# Side chain by side chain: a minibinder for UFC1

On ubiquitin-fold modifier-conjugating enzyme 1 (UFC1), a long helix runs beside the edge of a β-sheet, forming a strip of hydrophobic side chains bordered by charged and polar ones. This is the surface our 64-residue minibinder covers, mainly with its first helix.

Target sequence: MADEATRRVVSEIPVLKTNAGPRDRELWVQRLKEEYQSLIRYVENNKNADNDWFRLESNKEGTRWFGKCWYIHDLLKYEFDIEFDIPITYPTTAPEIAVPELDGKTAKMYRGGKICLTDHFKPLWARNVPKFGLAHLMALGLGPWLAVEIPDLIQKGVIQHKEKCNQ

Starting binder: QKITMDKPQRLMILRWLKNFVDMGVTYEDFKEFGLSDKNIEDVKAFIENGGKVDDGDWILDLKQ

The predicted pose of the binder on its target:
Amino acid sequence: MADEATRRVVSEIPVLKTNAGPRDRELWVQRLKEEYQSLIRYVENNKNADNDWFRLESNKEGTRWFGKCWYIHDLLKYEFDIEFDIPITYPTTAPEIAVPELDGKTAKMYRGGKICLTDHFKPLWARNVPKFGLAHLMALGLGPWLAVEIPDLIQKGVIQHKEKCNQ
Amino acid sequence: QKITMDKPQRLMILRWLKNFVDMGVTYEDFKEFGLSDKNIEDVKAFIENGGKVDDGDWILDLKQ
């Protein structure tokens, strides 16, 4: 069950239309067009809400993505590298986001640093194919995962902040 | 809607849009995205200047 705050965030991210993956040539270009549109809107919304919490880049083909994310806890800013590949069965299959520097540091993670999302994420994604895209993966997958896991890792003394945050 | 973007955000967005142009997406398609004519000119300038941007503020202006 998605909470009200999650529904509000998702309602402001444009849905996608093209049901195409990386091997679908021209249709993949059309899908990427929709992905960048959705990402730009989400970045705009986050900036407007003073919650600019990630950067993403891709290779030329749009099939390999990498970047950074930030989480602020007690005025301290924690920074993590992130990466994911677009699966061949995308958008039916959501990408698996890796946070390599956290590999082995939490039970909510598979081997190789791939985050283990909540039990409700996969059904939510599946019933919204092809409408959900990479911006939805960030907003509904990685964002909530950080909010649950990073405070716990801080309490256990497993990770350290990058810099003090005065925001 | 007009949002001021810092230099790292501007570079990220412009690099995404340039990759799109390299894939054959047209500037008319960018209008359908909701990008302003000013932002479309920013993409053209970014490509012409070899991926360089000024240090000044950049305004992203997206139509609803």

Every structure and binding effect described here is computed, not measured. Each step changes the current lead, the best design up to that point, and is compared with it.

## Step 1: Q9T

Binder Gln9, in the first helix, hydrogen-bonds to target Lys47 and Asp52 and rests against Lys47 and Arg55. What happens with a shorter threonine?

Prediction: The effect is neutral, and the starting design stays. Thr9 keeps only the contacts with Lys47, and the model loses some others, including the salt bridge from binder Asp29 to target Lys33. Glutamine's reach appears dispensable.

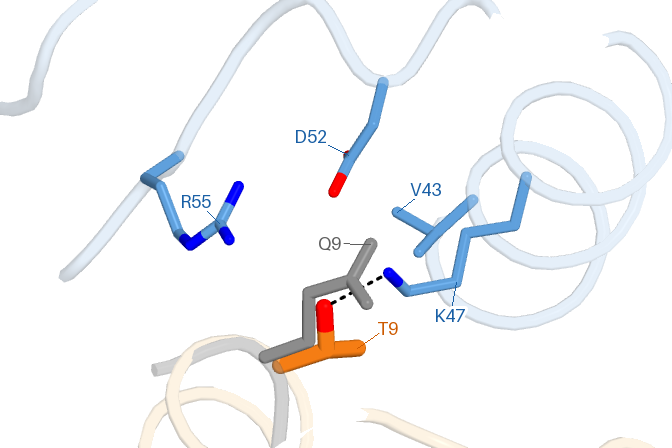
Q9T, with the old side chain in gray, the new one in orange, and target Val43, Lys47, Asp52 and Arg55 in blue. These views use one predicted model apiece and draw its polar contacts as dashes; only those that persist from model to model count as bonds in the text.

## Step 2: Q9N/F33L

Binder Gln9, beside target Lys47, Asp52 and Arg55, becomes asparagine. Binder Phe33, which leans on target Gln37 from the second helix, becomes leucine. How does the pair fare?

Prediction: There is little difference, and neither change is kept. Asn9 hydrogen-bonds to target Asp52, while Leu33 touches target Lys33 and bonds to Gln37 through its own backbone. The new contacts may roughly replace the old.

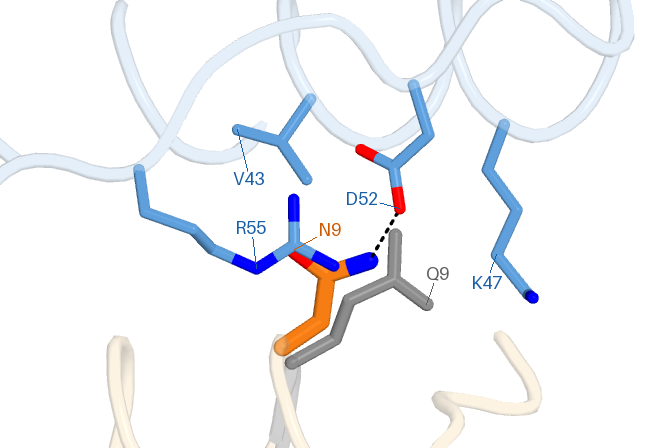
Q9N beside target Val43, Lys47, Asp52 and Arg55.

## Step 3: R15H/W16Y

In the binder's first helix, Arg15 forms a salt bridge with target Glu57. Its neighbor Trp16 nestles among target Tyr36, Leu39, Ile40 and Leu56 and hydrogen-bonds to the Leu56 backbone. What do histidine and tyrosine do here?

Prediction: The effect is strongly negative, and the pair is dropped. The binder cannot be placed reliably. Histidine is shorter than arginine and usually uncharged, and tyrosine differs from tryptophan in shape, so either could be responsible.

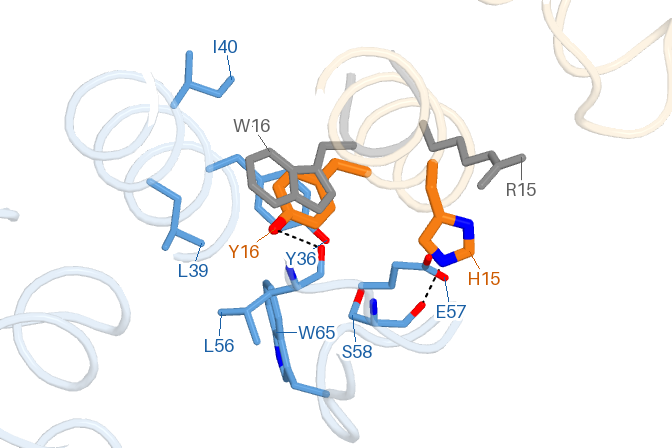
R15H/W16Y with target Tyr36, Leu39, Ile40, Leu56 and Glu57.

## Step 4: K63M

Binder Lys63, in a loop near the chain's end, hydrogen-bonds to target Arg41 through its backbone. What if it becomes methionine?

Prediction: The effect is negative, with no dependable bound structure, so lysine stays. Methionine offers the same backbone, so the known contact does not explain the result.

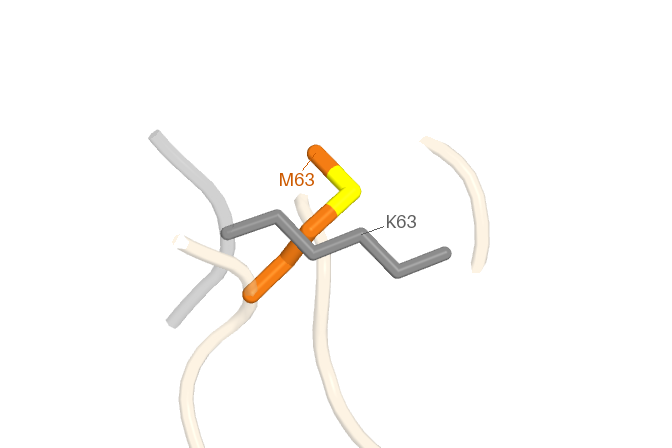
K63M, with no target residue near enough to be drawn.

## Step 5: W16S

Binder Trp16 spans target Tyr36, Leu39 and Ile40 on the helix and Leu56 on the strand. How does a small, polar serine compare?

Prediction: A large negative effect rules it out, and the binder's placement becomes uncertain. Serine probably leaves bare the hydrophobic patch that the ring covers.

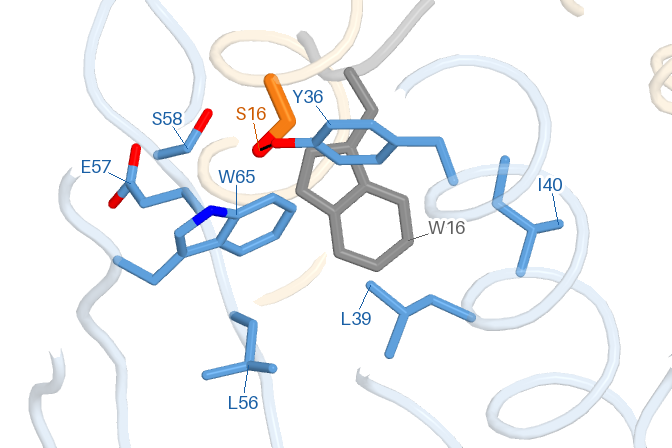
W16S facing target Tyr36, Leu39, Ile40, Leu56 and Trp65.

## Step 6: I3T

Ile3, on the binder's first strand, lies against target Glu44, Lys47 and Asn48. What does threonine do in its place?

Prediction: The effect is strongly positive, and this design becomes the current lead. Thr3 still touches Glu44 and Lys47 and adds hydrogen bonds to Glu44 and Asn48. Binder Met5 also settles against target Glu44 and Lys47, and binder Trp16 reaches target Val43. Threonine likely suits this polar patch because it keeps a branched shape while supplying a hydroxyl.

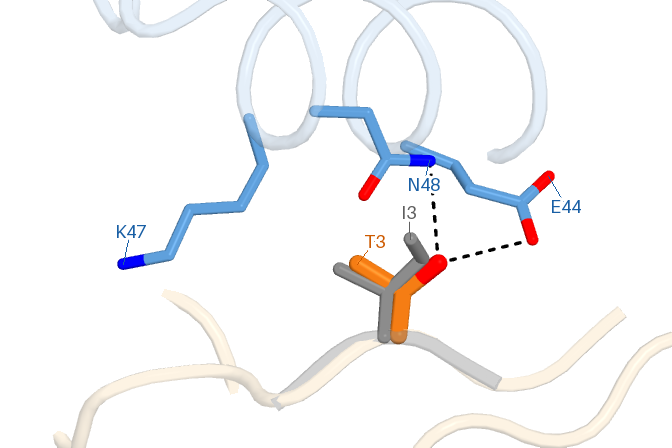
I3T next to target Glu44, Lys47 and Asn48.

## Step 7: P8L

Binder Pro8, early in the first helix, only grazes target Arg55. What follows from a switch to leucine?

Prediction: The effect is negative and large, so proline remains. No reliable complex emerges, and so light a contact hardly explains why. Proline often favors the start of a helix, and its rigidity may help position this one.

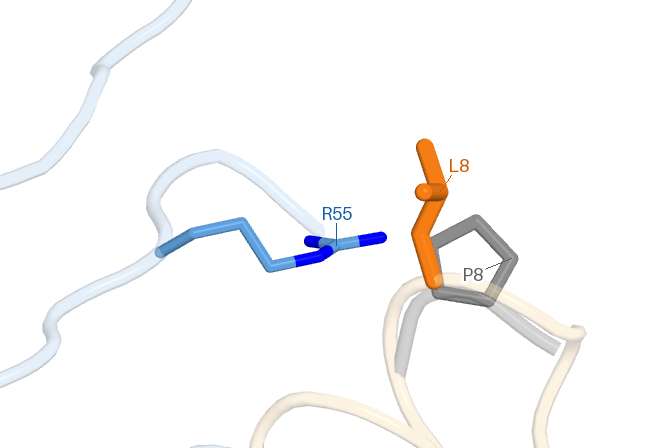
P8L near target Arg55.

## Step 8: Q1S/Q9T

In the current lead, Gln1 on the first strand rests on target Glu44, while binder Gln9 touches and hydrogen-bonds to target Lys47 and Asp52. What if they become serine and threonine?

Prediction: Together they have a positive effect, and both enter the current lead. Ser1 hydrogen-bonds to target Glu44, and Thr9 to target Arg55. The neutral result for Q9T in step 1 hints that serine matters, but that was a different background, so the credit stays with the pair.

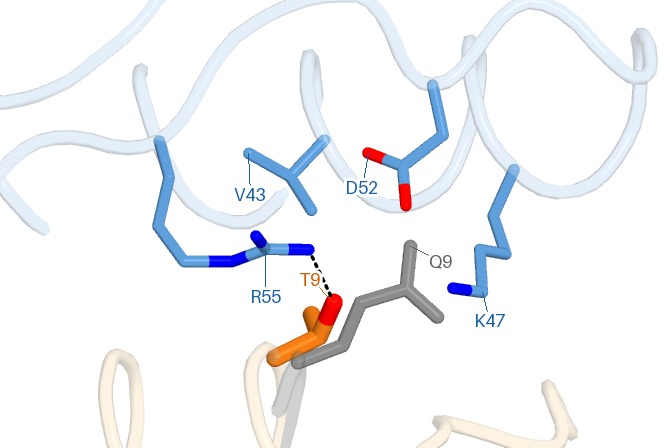
Q9T among target Val43, Lys47, Asp52 and Arg55.

## Step 9: W16F

Binder Trp16 still sits against target Tyr36, Leu39, Ile40 and Leu56, bonding to the Leu56 backbone. How does phenylalanine fare?

Prediction: The effect is strongly negative, and tryptophan is retained. No trustworthy bound structure is available to inspect. Phenylalanine is smaller and lacks a ring NH to donate a hydrogen bond, differences this version of the binder apparently cannot absorb.

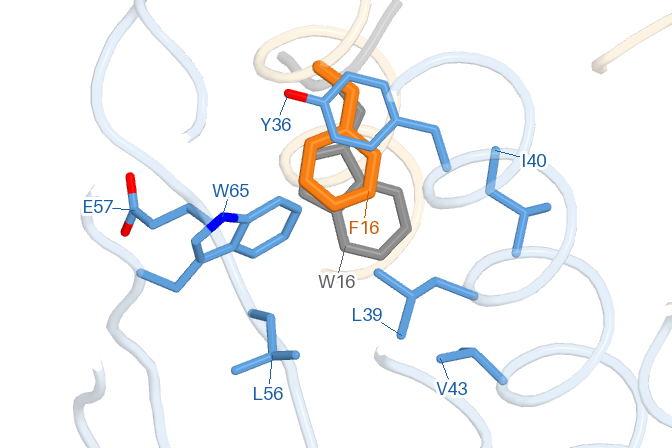
W16F with target Tyr36, Leu39, Ile40, Val43 and Leu56.

## Step 10: N19E

From the first helix, binder Asn19 brushes target Tyr36, Ser58, Asn59 and Lys60. What does a negatively charged glutamate bring?

Prediction: Its effect is negative, and it is set aside. Glu19 leans on Tyr36, while binder Phe20 loses touch with target Leu32. The carboxylate forms no salt bridge, so it may shed water without enough compensation.

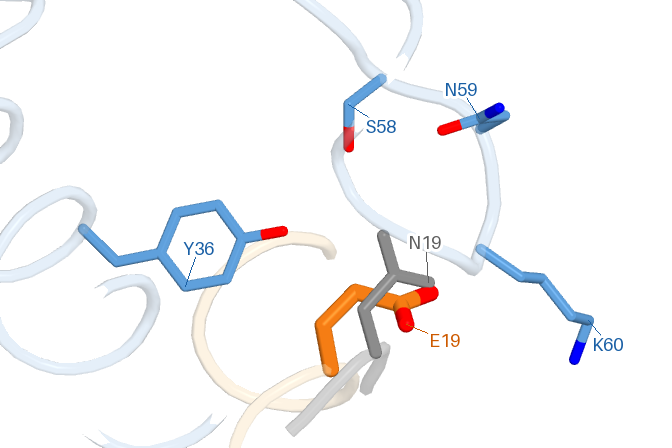
N19E beside target Tyr36, Ser58, Asn59 and Lys60.

## Step 11: M5E/R15Y

Binder Met5, on the first strand, lies across target Glu44 and Lys47, and binder Arg15 pairs with target Glu57. What happens with glutamate and tyrosine, respectively?

Prediction: The pair has a large negative effect and is discarded, with the binding arrangement unresolved. Glu5 could repel target Glu44, and tyrosine cannot form the salt bridge, but their contributions cannot be separated.

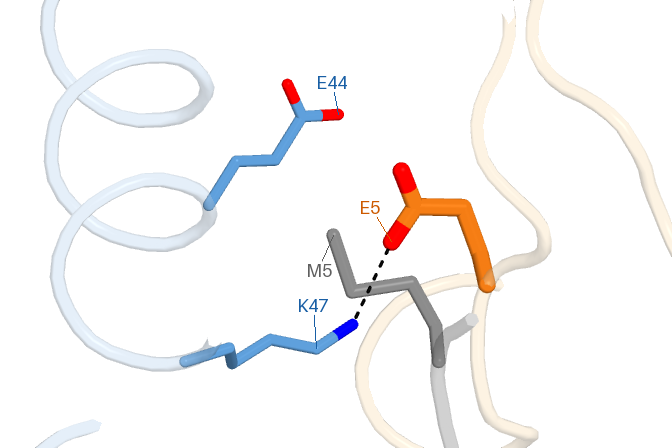
M5E alongside target Glu44 and Lys47.

## Step 12: F20L

Phe20, in the binder's first helix, presses on target Leu32, Lys33 and Tyr36. How does leucine compare?

Prediction: A large positive effect makes this the current lead. Leu20 touches the same residues, and the gains appear nearby. Binder Asn19 now hydrogen-bonds to target Tyr36 and the Asn59 backbone, and binder Val25 meets target Lys33. The smaller hydrophobic side chain plausibly lets its neighbors seat more closely.

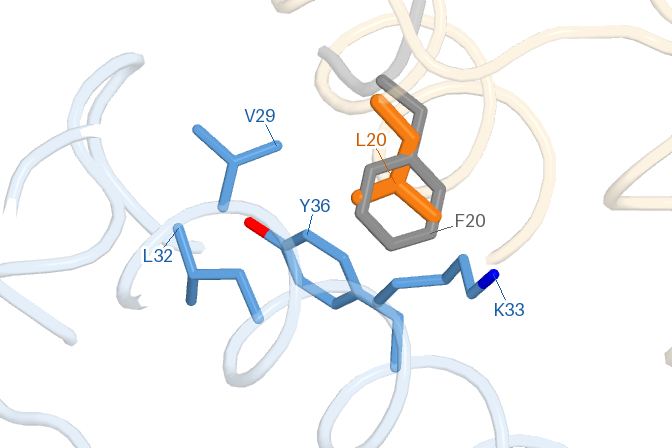
F20L against target Val29, Leu32, Lys33 and Tyr36.

## Step 13: D6N

Binder Asp6, in a loop, forms a salt bridge with target Lys47 but also sits near the like charge of target Asp52. What does uncharged asparagine do?

Prediction: The effect is neutral, so aspartate stays. Asn6 makes only glancing contact with either residue. Losing an attraction and a repulsion together may leave the balance unchanged.

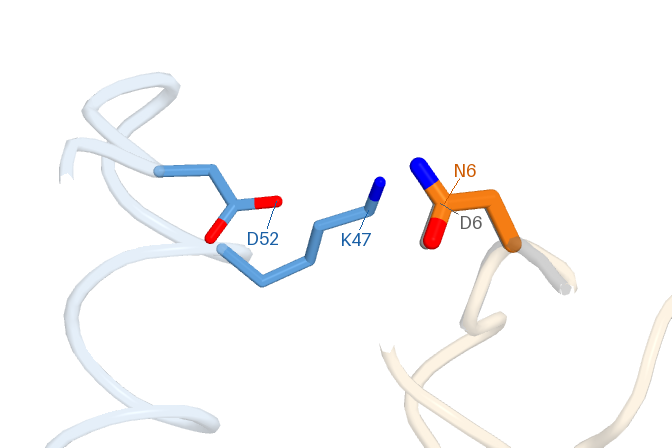
D6N near target Lys47 and Asp52.

## Step 14: T9R

In the current lead, Thr9 only skims target Val43, Lys47, Asp52 and Arg55. What if it becomes a long, positively charged arginine?

Prediction: Little changes overall, and threonine is kept. Arg9 forms a salt bridge with target Asp52 and bonds to its backbone, but also approaches the target's positive Arg55. Meanwhile, binder Thr3 loses its hydrogen bond to target Glu44. These gains and costs seem to cancel.

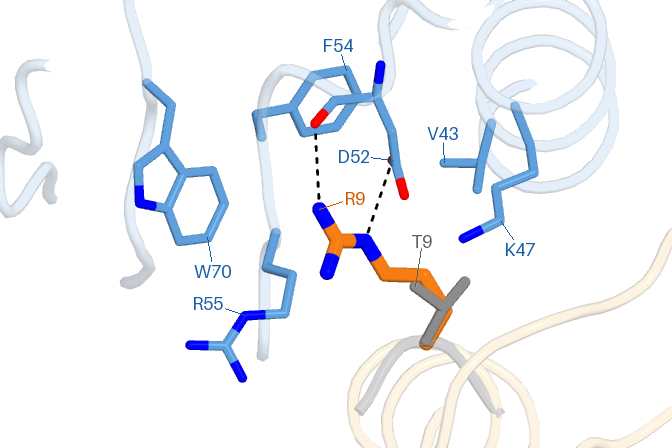
T9R with target Val43, Lys47, Asp52, Phe54, Arg55 and Trp70.

## Step 15: N19E/F33V

Binder Asn19 now bonds to target Tyr36 and Asn59 and touches Lys60. Binder Phe33 covers target Gln37, Ile40 and Arg41, its backbone bonding to Arg41. How do glutamate and valine fare?

Prediction: The combined effect is negative, and neither is adopted. Glu19 keeps only the contact with Lys60, and Val33 only that with Gln37. Lost hydrogen bonds and thinner packing could both contribute, though N19E was also unfavorable alone in an earlier lead.

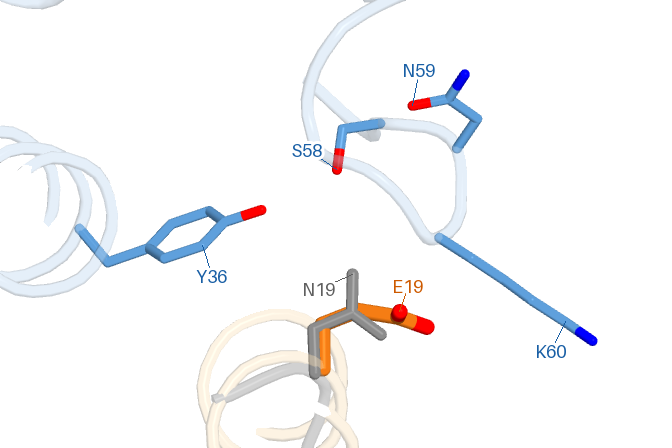
N19E facing target Tyr36, Ser58, Asn59 and Lys60.

## Step 16: L60R

Leu60, on the binder's second strand, has only faint contact with target Ile40. What does arginine do here?

Prediction: The effect is strongly negative, so leucine stays. Arg60 finds no lasting partner on the target. Binder Ser1 and Thr3 lose their hydrogen bonds to target Glu44, and binder Asp29 loses its salt bridge to target Lys33. Such scattered losses suggest a disturbance to the binder's fold or seating.

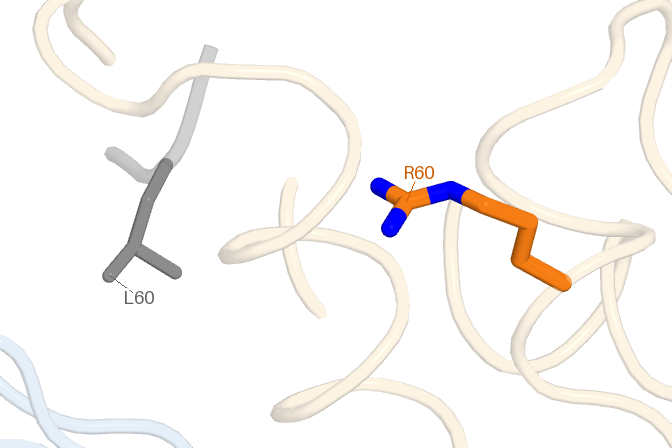
L60R, with the old binder laid onto the new pose and no target residue close enough to draw.

## Step 17: L60F

Binder Leu60, just within reach of target Ile40, can also be exchanged for a larger hydrophobic residue. What happens with phenylalanine?

Prediction: This too has a large negative effect and is dropped. Phe60 does settle against Ile40, but the salt bridge between binder Asp29 and target Lys33 disappears again. Leucine's size and shape may matter more here than direct contact with the target.

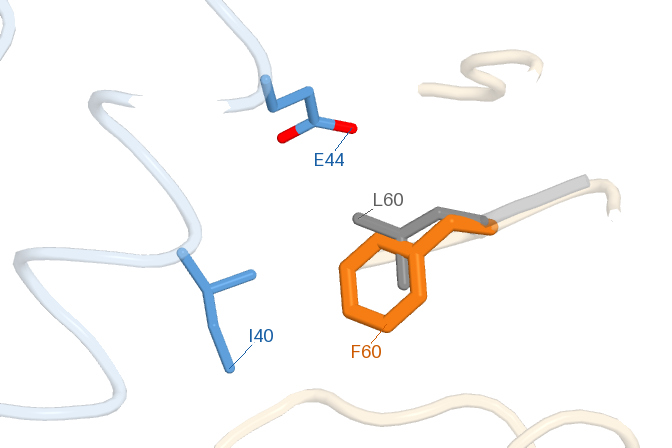
L60F beside target Ile40 and Glu44.

## Step 18: M23W

Late in the first helix, binder Met23 touches target Val29, Leu32 and Glu61. How does a bulky tryptophan compare?

Prediction: The effect is about neutral, and methionine remains. Trp23 keeps the Val29 contact and bonds to the backbone of target Lys60, while binder Asn19 loses its bond to target Asn59. This edge of the interface seems roomy enough to trade one contact for another.

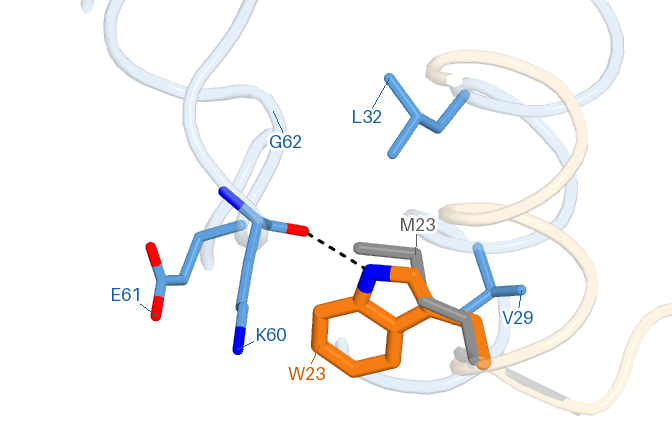
M23W among target Val29, Leu32, Lys60, Glu61 and Gly62.

## Step 19: T4I/W16F

Binder Thr4, on the first strand, grazes target Lys47. Binder Trp16 holds its place against target Tyr36, Leu39, Ile40 and Leu56. What if they become isoleucine and phenylalanine?

Prediction: The effect is neutral, and the current lead stands. Ile4 still only grazes Lys47. Phe16 touches target Tyr36, Leu39, Leu56 and Trp65, giving up Ile40 and the bond to the Leu56 backbone. Unlike the design in step 9, this one carries Leu20 and Ile4, and either might make the smaller ring tolerable.

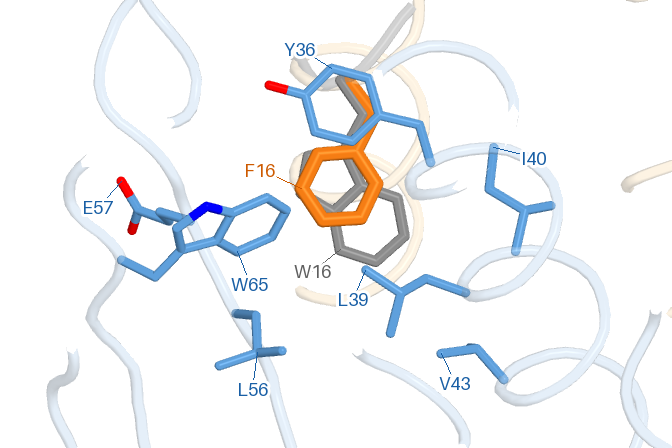
W16F with target Tyr36, Leu39, Ile40, Leu56 and Trp65.

## The resulting design: Q1S/I3T/Q9T/F20L

The best design overall is the one from step 12. It is predicted to be far better than the start, and its interface is modelled with confidence.

Final binder: SKTTMDKPTRLMILRWLKNLVDMGVTYEDFKEFGLSDKNIEDVKAFIENGGKVDDGDWILDLKQ

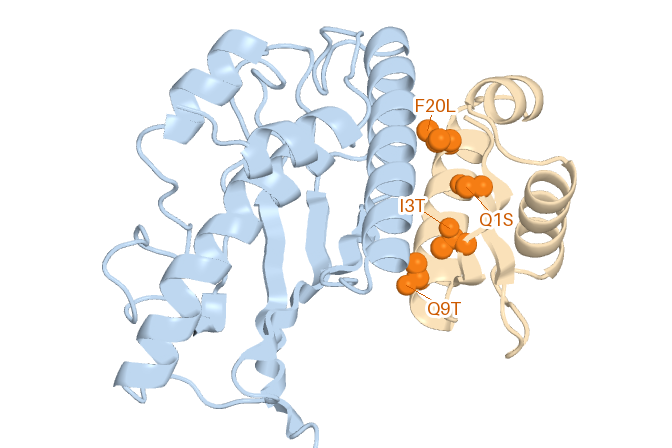
The whole final complex, with the target in pale blue, the binder in pale orange, and side chains that differ from the start as orange spheres.

## What UFC1 wants from a binder

The predictions favor a hydrophobic helix face, with binder Met12, Ile13, Trp16 and Leu17 covering the strip formed by target Tyr36, Leu39, Ile40, Val43 and Leu56. Tryptophan is the most dependable choice at binder position 16, where phenylalanine is tolerated in only one setting. At position 20, leucine is strongly preferred to phenylalanine.

Around that center, they favor small polar side chains. Binder Thr3 bonds to target Glu44 and Asn48, and binder Asn19 to target Tyr36 and Asn59, while binder Ser1 and Thr9 help as a pair. The best model also keeps salt bridges from binder Arg15 and Asp29 to target Glu57 and Lys33, respectively, though neither is tested in isolation.

Binder positions 6, 9 and 23 accept the single changes tried with little predicted effect. The predictions argue against serine at 16, glutamate at 19, and the tested replacements for Pro8, Leu60 and Lys63. Those three side chains have little contact with the target, a reminder that a residue on the fringe of an interface is not necessarily free to change.